Client: The target is cytidine deaminase from Haloarcula: MNDLLETARTAIGDSYAPYSEYRVGAAIETADGAVYTGCNIENANYSNSIHAEELALSKAVQDGHREFARLAVASDKRDGVTPCGMCRQSLAEFCGEDLPVYCDEGDGEVSEYTLGELLPNTITKAHLDV

The starting antibody Fv is: VH: EVQLVESGGGLVQPGGSLRLSCAASGFTLNNYYIHWVRQAPGKGLEWVASILAFVDQTYYADSVKGRFTISADTSKNTAYLQMNSLRAEDTAVYYCARFVTGPTSDRSYWGQGTLVTVSS VL: DIQMTQSPSSLSASVGDRVTITCRASQSIRSFLAWYQQKPGKAPKLLIYSATNLQSGVPSRFSGSRSGTDFTLTISSLQPEDFATYYCQQLYNSPLTFGQGTKVEIK

Folding the sequences together gives this model.
């Protein structure tokens, strides 16, 4: 757990975040034990930015992985970083609600979530009703 | 087929050094945690060290910190355990392993083991 | 460091007996626990991953359970090939500690 989060932190240095100055690293472990990292790559049009979690997931998927064991997310600028709503939906395509997600709280503290806890009905038919 | 093959074990005097090798085949070790686990004669299993090579992250048991160094040569798909300042209590069969730590994993691979004997 | 307290250290049993082996973690490890079987002169063999999941090819008489920090390996009807030493291992944090082992012997 802390080991995967440390791995996520190594990816922060590769981040391109000139607009927010909020650098994020991620690490994902596949079901068979492979580890992939990602970093955020910002765009002036923020809707086009690439999120660290998605980059890590995309690398693993490109290598043929479809099942995942855990995710870690870390940042250099703030406590309590978690995957964003769009990243949660991307993760949900390949990962179950029970996927452990470890987030850096700063000063050695780690918040532990499941993916289901981080994706509490963000997109449902009830939310789309008028 | 995933395989791990240890080599380099033998007899060494206290205070001596020995380097163990773990040759991996059937996968590229760079993206996997690779572990050394030892078992003293008639005793239980003890985790010794781990490496994740592509980020050069290493971890050690307290009993070996400062004396043992885990490393990898990704061009040879091989992990190493450099053992310095050896003691009699380091006498064990040393296994190289790839095992998964997450809750959805079902894969574990172990080598055959290599014996290290530390004796006068 | 997370300590794994495994009990009993040994037991004697007959073919057909129900056998239970327990491990207790000194702190929460969620379900990050594996059970191994080891026979003399061989590397450990994975039986149960993630505390409760049976490894492919392992007979259904083996099962794992979790209650908080307490973990149990059960062999529902002991067979001759099950006489071995069993270990738990926590996989939550380094150091990735093992239990002390349980030797299952013929009564």
């Amino acid at each position: 757990m802390n080991d995967l989060l440390e791995t996520a932190r190594t990816a922060i240095g590769d981040s391109y975040a000139p607009y927010s100055e909020y650098r994020v690293g991620a690490a994902i472990e596949t079901a068979d034990g492979a580890v992939y990292t990602g970093c955020n790559i910002e765009n002036a049009n923020y809707s086009n930015s690439i999120h660290a979690e998605e980059l890590a997931l995309s690398k693993a998927v490109q290598d043929g992985h479809r099942e995942f064991a855990r995710l870690a997310v870390a940042s250099d600028k703030r406590d309590g970083v978690t995957p964003c709503g769009m990243c949660r939906q991307s993760l949900a395509e390949f990962c179950g609600e029970d996927l452990p997600v470890y987030c850096d709280e700063g000063d050695g503290e780690v918040s532990e979530y499941t993916l289901g806890e981080l994706l509490p009905n963000t997109i449902t038919k009830a939310h789309l009703d008028v | 087929e995933v395989q791990l093959v240890e080599s380099g074990g033998g007899l060494v005097q206290p205070g001596g050094s020995l380097r163990l090798s773990c040759a991996a085949s059937g996968f590229t070790l760079n993206n996997y945690y690779i572990h050394w686990v030892r078992q003293a004669p008639g005793k239980g299993l003890e985790w010794v060290a781990s490496i994740l090579a592509f980020v050069d992250q290493t971890y050690y048991a307290d009993s070996v910190k400062g004396r043992f160094t885990i490393s990898a040569d990704t061009s040879k798909n091989t992990a190493y355990l450099q053992m310095n300042s050896l003691r009699a209590e380091d006498t064990a069969v040393y296994y190289c392993a790839r095992f998964v730590t997450g809750p959805t994993s079902d894969r574990s691979y172990w080598g055959q083991g290599t014996l290290v004997t530390v004796s006068s | 460091d997370i300590q794994m307290t495994q009990s009993p250290s040994s037991l004697s049993a007959s073919v057909g007996d129900r056998v239970t082996i327990t491990c207790r973690a000194s702190q929460s490890i969620r379900s990050f626990l594996a059970w191994y079987q080891q026979k003399p002169g061989k590397a450990p063999k994975l039986l149960i991953y993630s505390a409760t999941n049976l490894q492919s090819g392992v007979p259904s008489r083996f099962s794992g359970s979790r209650s908080g920090t307490d973990f149990t390996l059960t062999i529902s009807s002991l067979q001759p090939e099950d006489f071995a030493t069993y270990y738990c291992q926590q996989l939550y944090n380094s150091p990735l500690t093992f239990g002390q082992g349980t030797k299952v012997e013929i009564k």

Consultant: Every structure and binding effect here is a computer prediction, not a measurement.

Client: Numbering each chain sequentially, what does heavy Leu52→Ile/light Phe32→Lys do?

Consultant: It ranks worse than the starting parent. Heavy Ile52 keeps leucine's contact with target Val35 but loses Thr7. Light Phe32 rests against target Met1 and Pro100, whereas lysine only grazes a patch including Arg70, whose positive charge may be unwelcome. Either swap could be responsible.

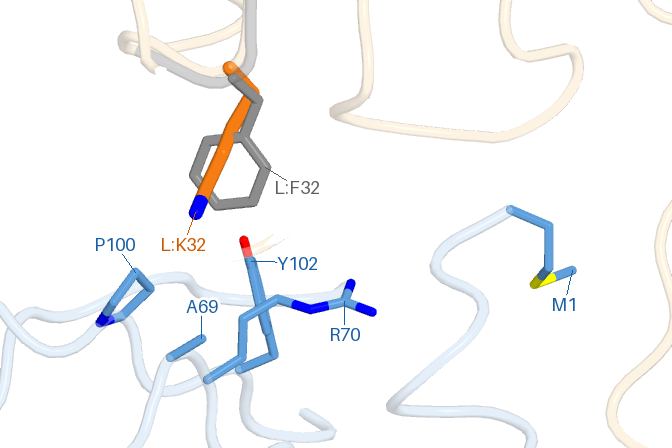
Light Phe32→Lys near target Met1, Arg70 and Pro100, with the old side chain gray, the new orange and the target blue. Throughout, dashed lines are the polar contacts of just the one model drawn; only those that persist from model to model count as bonds in the text.

Client: What about heavy Phe54→Met/heavy Thr104→Ser?

Consultant: The pair is predicted to be tolerated, and the parent stays. Methionine keeps target Val35 but lets go of Thr37, so a flexible hydrophobic side chain may suffice. Serine gives up threonine's hydrogen bond to the target's Phe68 backbone without evident cost.

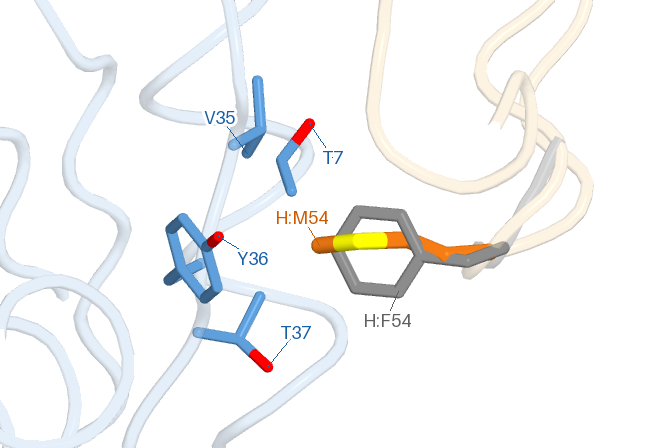
Heavy Phe54→Met beside target Val35, Tyr36 and Thr37.

Client: And heavy Val100→Thr/heavy Asp106→Thr?

Consultant: This mutant ranks better and becomes the parent. Heavy Val100 lies against target Asp32 and Gly33; threonine keeps only the latter. Heavy position 106 goes from no steady contact to brushing target Ala31. These contacts don't explain the gain, though removing a negative charge near target Asp32 might help.

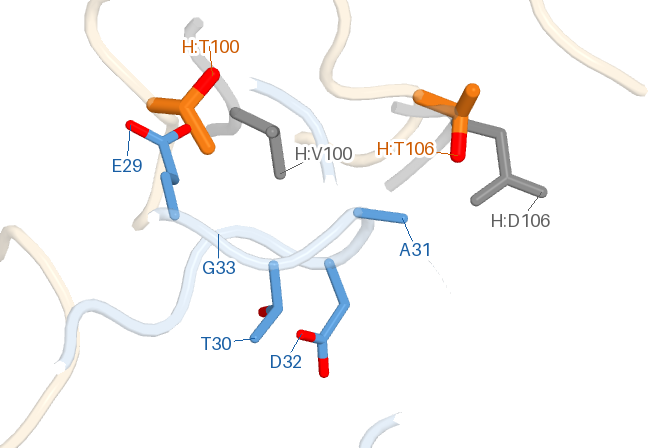
Heavy Val100→Thr/heavy Asp106→Thr beside target Ala31, Asp32 and Gly33.

Client: How does heavy Val55→Ser/heavy Gly102→Glu fare?

Consultant: It is inferior by the score and is dropped. Serine loses valine's packing against Thr7 on the target helix. Glutamate reaches target Ala31 and Ala69, where glycine has no steady contact, and the light chain gains hydrogen bonds. Lost hydrophobic contact, or a carboxylate beside nonpolar alanines, may outweigh those additions.

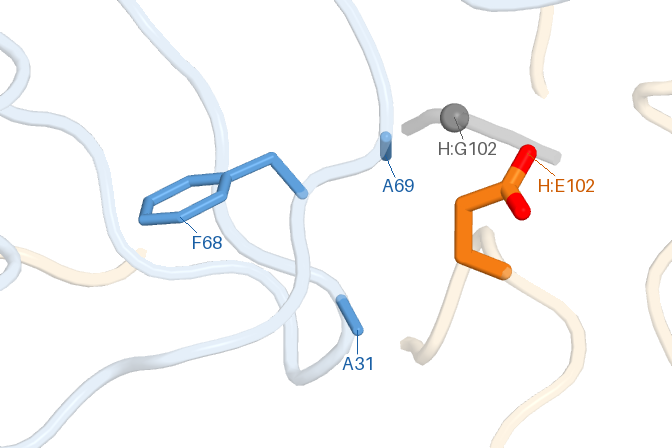
Heavy Gly102→Glu near target Ala31 and Ala69, with the old binder overlaid on the new pose.

Client: What happens with light Arg30→Gly/light Phe32→Asn?

Consultant: The ranking hardly moves, so the parent remains. Glycine removes arginine's salt bridge to target Glu112, while asparagine turns phenylalanine's glancing contact with target Tyr102 into a hydrogen bond. The effects may cancel, or both may be small.

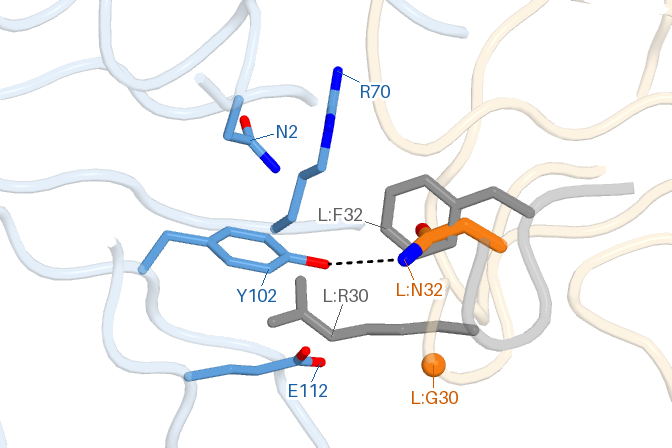
Light Arg30→Gly/light Phe32→Asn with target Arg70, Tyr102 and Glu112.

Client: And heavy Thr28→Pro/heavy Leu29→Phe?

Consultant: These swaps are predicted to stabilize the complex, and both carry forward. Neither position has steady target contact before or after. Elsewhere, heavy Thr100 gains a hydrogen bond to the target's Ala31 backbone, heavy Thr106 settles against target Asp32, and the light Leu91 backbone bonds to target Arg70. Rigid proline and bulkier phenylalanine may reshape the first heavy loop and adjust how the antibody sits.

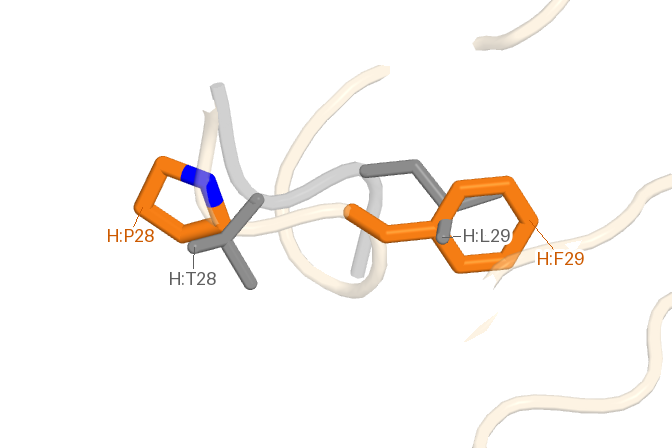
Heavy Thr28→Pro/heavy Leu29→Phe, with no target residue close enough to draw.

Client: What of heavy Phe54→Trp/light Ser94→Asn?

Consultant: It ranks far worse and is discarded. Phenylalanine spans target Val35 and Thr37, but tryptophan holds only the latter. Light Asn94 preserves serine's hydrogen bonds to target Asp3 and adds packing. A poor fit of the larger ring against the target strand is plausible, although the swaps aren't separated.

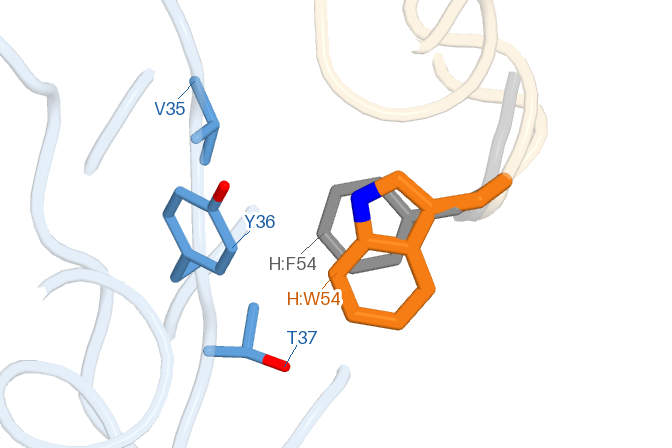
Heavy Phe54→Trp beside target Val35, Tyr36 and Thr37.

Client: How about heavy Thr100→Val/heavy Pro103→Asp?

Consultant: It comes out level with the parent, which stays. Restoring valine removes the hydrogen bond to target Ala31, and aspartate loses proline's packing against target Ala69. Neither contact appears essential, which suggests, without proving, that heavy Asp106→Thr matters more in the earlier pair.

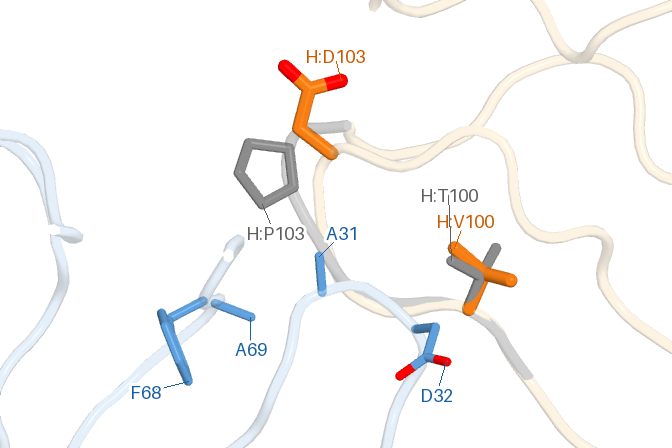
Heavy Thr100→Val/heavy Pro103→Asp near target Ala31, Asp32 and Ala69.

Client: And heavy Thr100→Phe/light Arg30→Met?

Consultant: This is predicted to be tolerated, but isn't kept. Phenylalanine trades the bond to target Ala31 for packing against Asp32. Methionine retains arginine's contact with target Pro100 but cannot form its salt bridge to Glu112, which again looks dispensable.

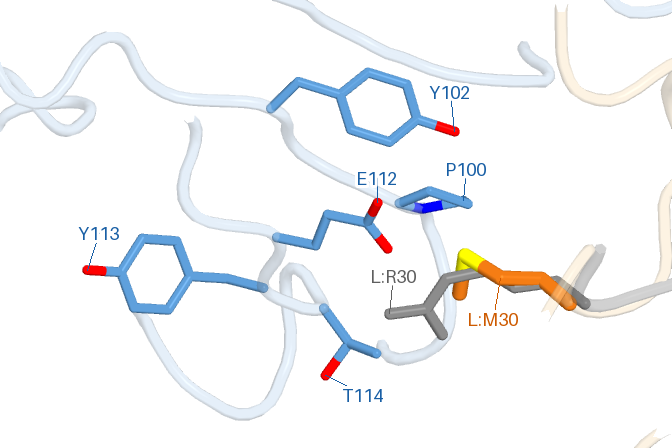
Light Arg30→Met beside target Pro100, Tyr102 and Glu112.

Client: What does heavy Phe99→Thr/heavy Thr101→Ser do?

Consultant: It ranks about the same, leaving the parent in place. Heavy position 99 only skims target Asp32 and Gly33 with either side chain. Serine, sharing threonine's hydroxyl, keeps the hydrogen bond to target Glu29 and adds a backbone bond to target Ala31.

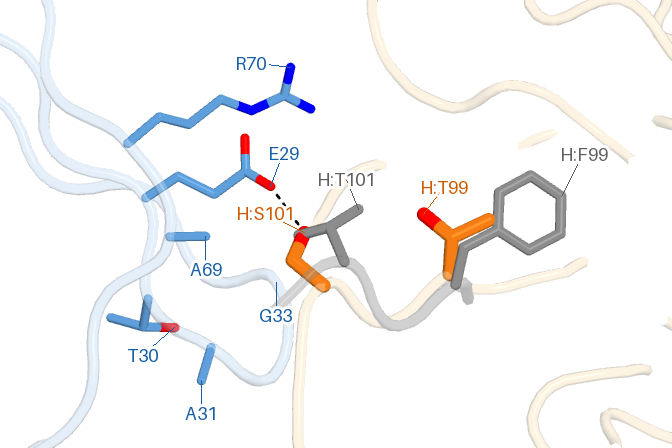
Heavy Phe99→Thr/heavy Thr101→Ser near target Glu29, Ala31 and Gly33.

Client: And heavy Tyr33→Phe/heavy Gly102→Ser?

Consultant: The predicted effect is neutral, and neither swap is adopted. Both rings rest on target Val35, so the tyrosine hydroxyl seems unnecessary. Serine keeps the backbone bond that glycine now makes to target Ala31 and adds packing there, suggesting room for a small side chain.

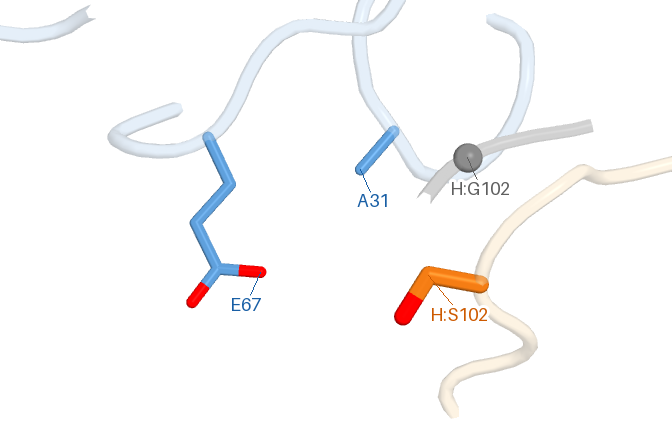
Heavy Gly102→Ser near target Ala31 and Glu67, with the old binder overlaid on the new pose.

Client: How does heavy Tyr32→His/heavy Thr101→Lys compare?

Consultant: It is neither superior nor inferior by the score, so the parent holds. Histidine keeps tyrosine's packing on target Gly33 and Ala34 but loses its contacts with Asp32. Lysine replaces threonine's hydrogen bond to target Glu29 with a salt bridge, yet approaches positively charged target Arg70, which may offset the attraction.

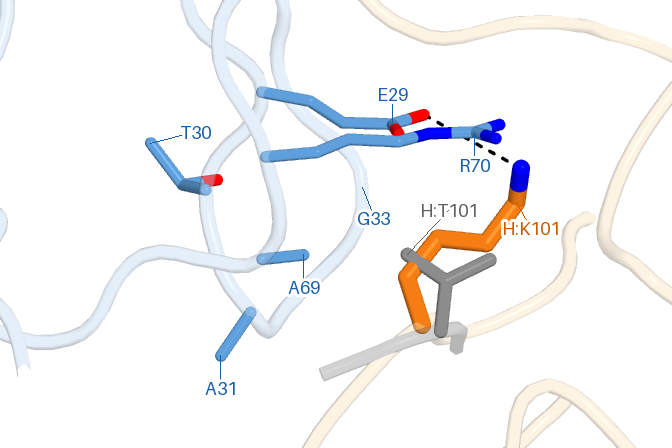
Heavy Thr101→Lys with target Glu29, Ala31 and Arg70.

Client: What about heavy Leu52→Arg/light Tyr92→Ser?

Consultant: That mutant is predicted to be severely damaging and is rejected. Arginine keeps leucine's contact with target Val35 and bonds to its backbone, but heavy Asn31 loses a hydrogen bond there and heavy Phe54 loses its grip on target Val35 and Thr37. Serine forfeits tyrosine's packing on target Tyr102 and hydrogen bond to Glu112. A long, charged residue may disrupt one patch while the missing ring weakens the other.

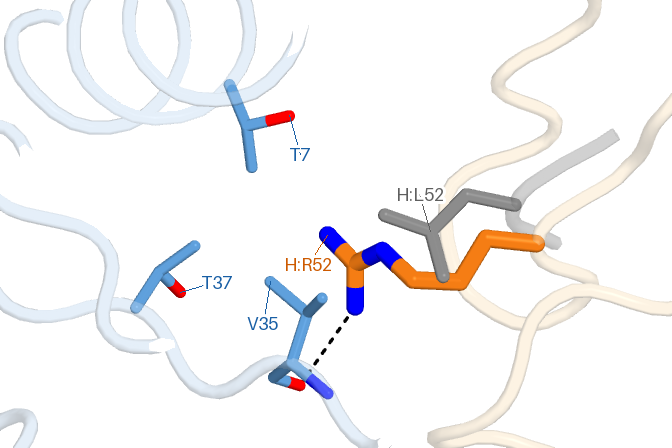
Heavy Leu52→Arg beside target Thr7, Val35 and Thr37.

Client: And heavy Phe54→Tyr/heavy Thr101→Asp?

Consultant: The pair is predicted to destabilize the complex and isn't kept. Tyrosine preserves phenylalanine's packing, reaches target Tyr36 and adds hydrogen bonds to target Thr37. Aspartate, however, loses threonine's bond to target Glu29, and heavy Thr100 and Gly102 lose theirs to target Ala31. Repulsion between carboxylates is a reasonable inference, since mutants with serine or lysine here are tolerated.

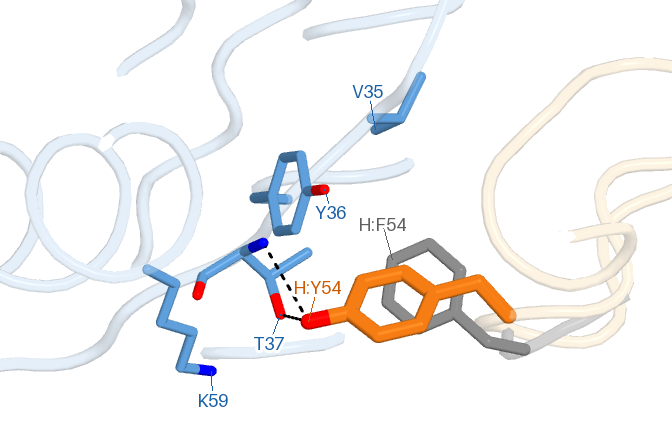
Heavy Phe54→Tyr beside target Val35, Tyr36 and Thr37.

Client: Which design is best overall?

Consultant: The one carrying heavy Thr28→Pro/heavy Leu29→Phe/heavy Val100→Thr/heavy Asp106→Thr. It ranks far better than the start, and its interface is confidently predicted: VH: EVQLVESGGGLVQPGGSLRLSCAASGFPFNNYYIHWVRQAPGKGLEWVASILAFVDQTYYADSVKGRFTISADTSKNTAYLQMNSLRAEDTAVYYCARFTTGPTSTRSYWGQGTLVTVSS VL: DIQMTQSPSSLSASVGDRVTITCRASQSIRSFLAWYQQKPGKAPKLLIYSATNLQSGVPSRFSGSRSGTDFTLTISSLQPEDFATYYCQQLYNSPLTFGQGTKVEIK

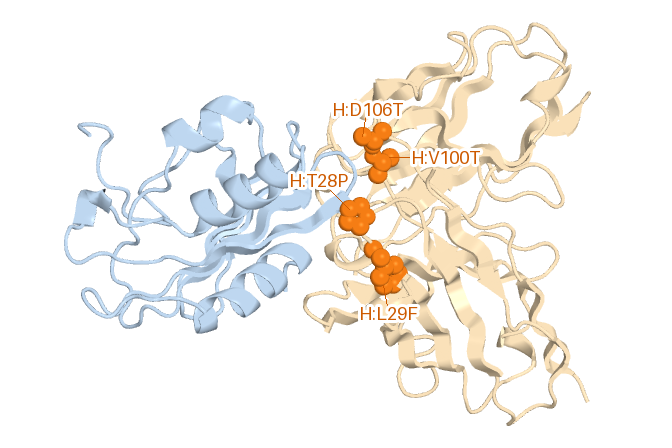
The final complex, with the target pale blue, the binder pale orange and the changed side chains as orange spheres.

Client: So what does this target want from a binder?

Consultant: The predictions favor hydrophobic cover over target Val35, Thr37 and Thr7: an aromatic at heavy 33, leucine at heavy 52, phenylalanine or methionine at heavy 54, and valine at heavy 55. Around this, heavy Asn31 bonds to the target strand's backbone, while polar heavy Gln57, heavy Tyr59 and light Ser94 engage the helix. Light Tyr92 offers a ring to target Tyr102 and a hydrogen bond to target Glu112.

Near acidic target Glu29 and Asp32, they favor a hydrogen bond donor at heavy 101, a small residue at heavy 102 and probably a neutral one at heavy 106. Heavy Pro28 and Phe29 help as a pair, apparently indirectly, while heavy 100 and light 30 accept varied side chains.

Because the swaps come in pairs, individual blame is uncertain. Still, the predictions argue against acids at heavy 101 or 102, isoleucine or arginine at heavy 52, tryptophan at heavy 54, lysine at light 32, and serine at heavy 55 or light 92.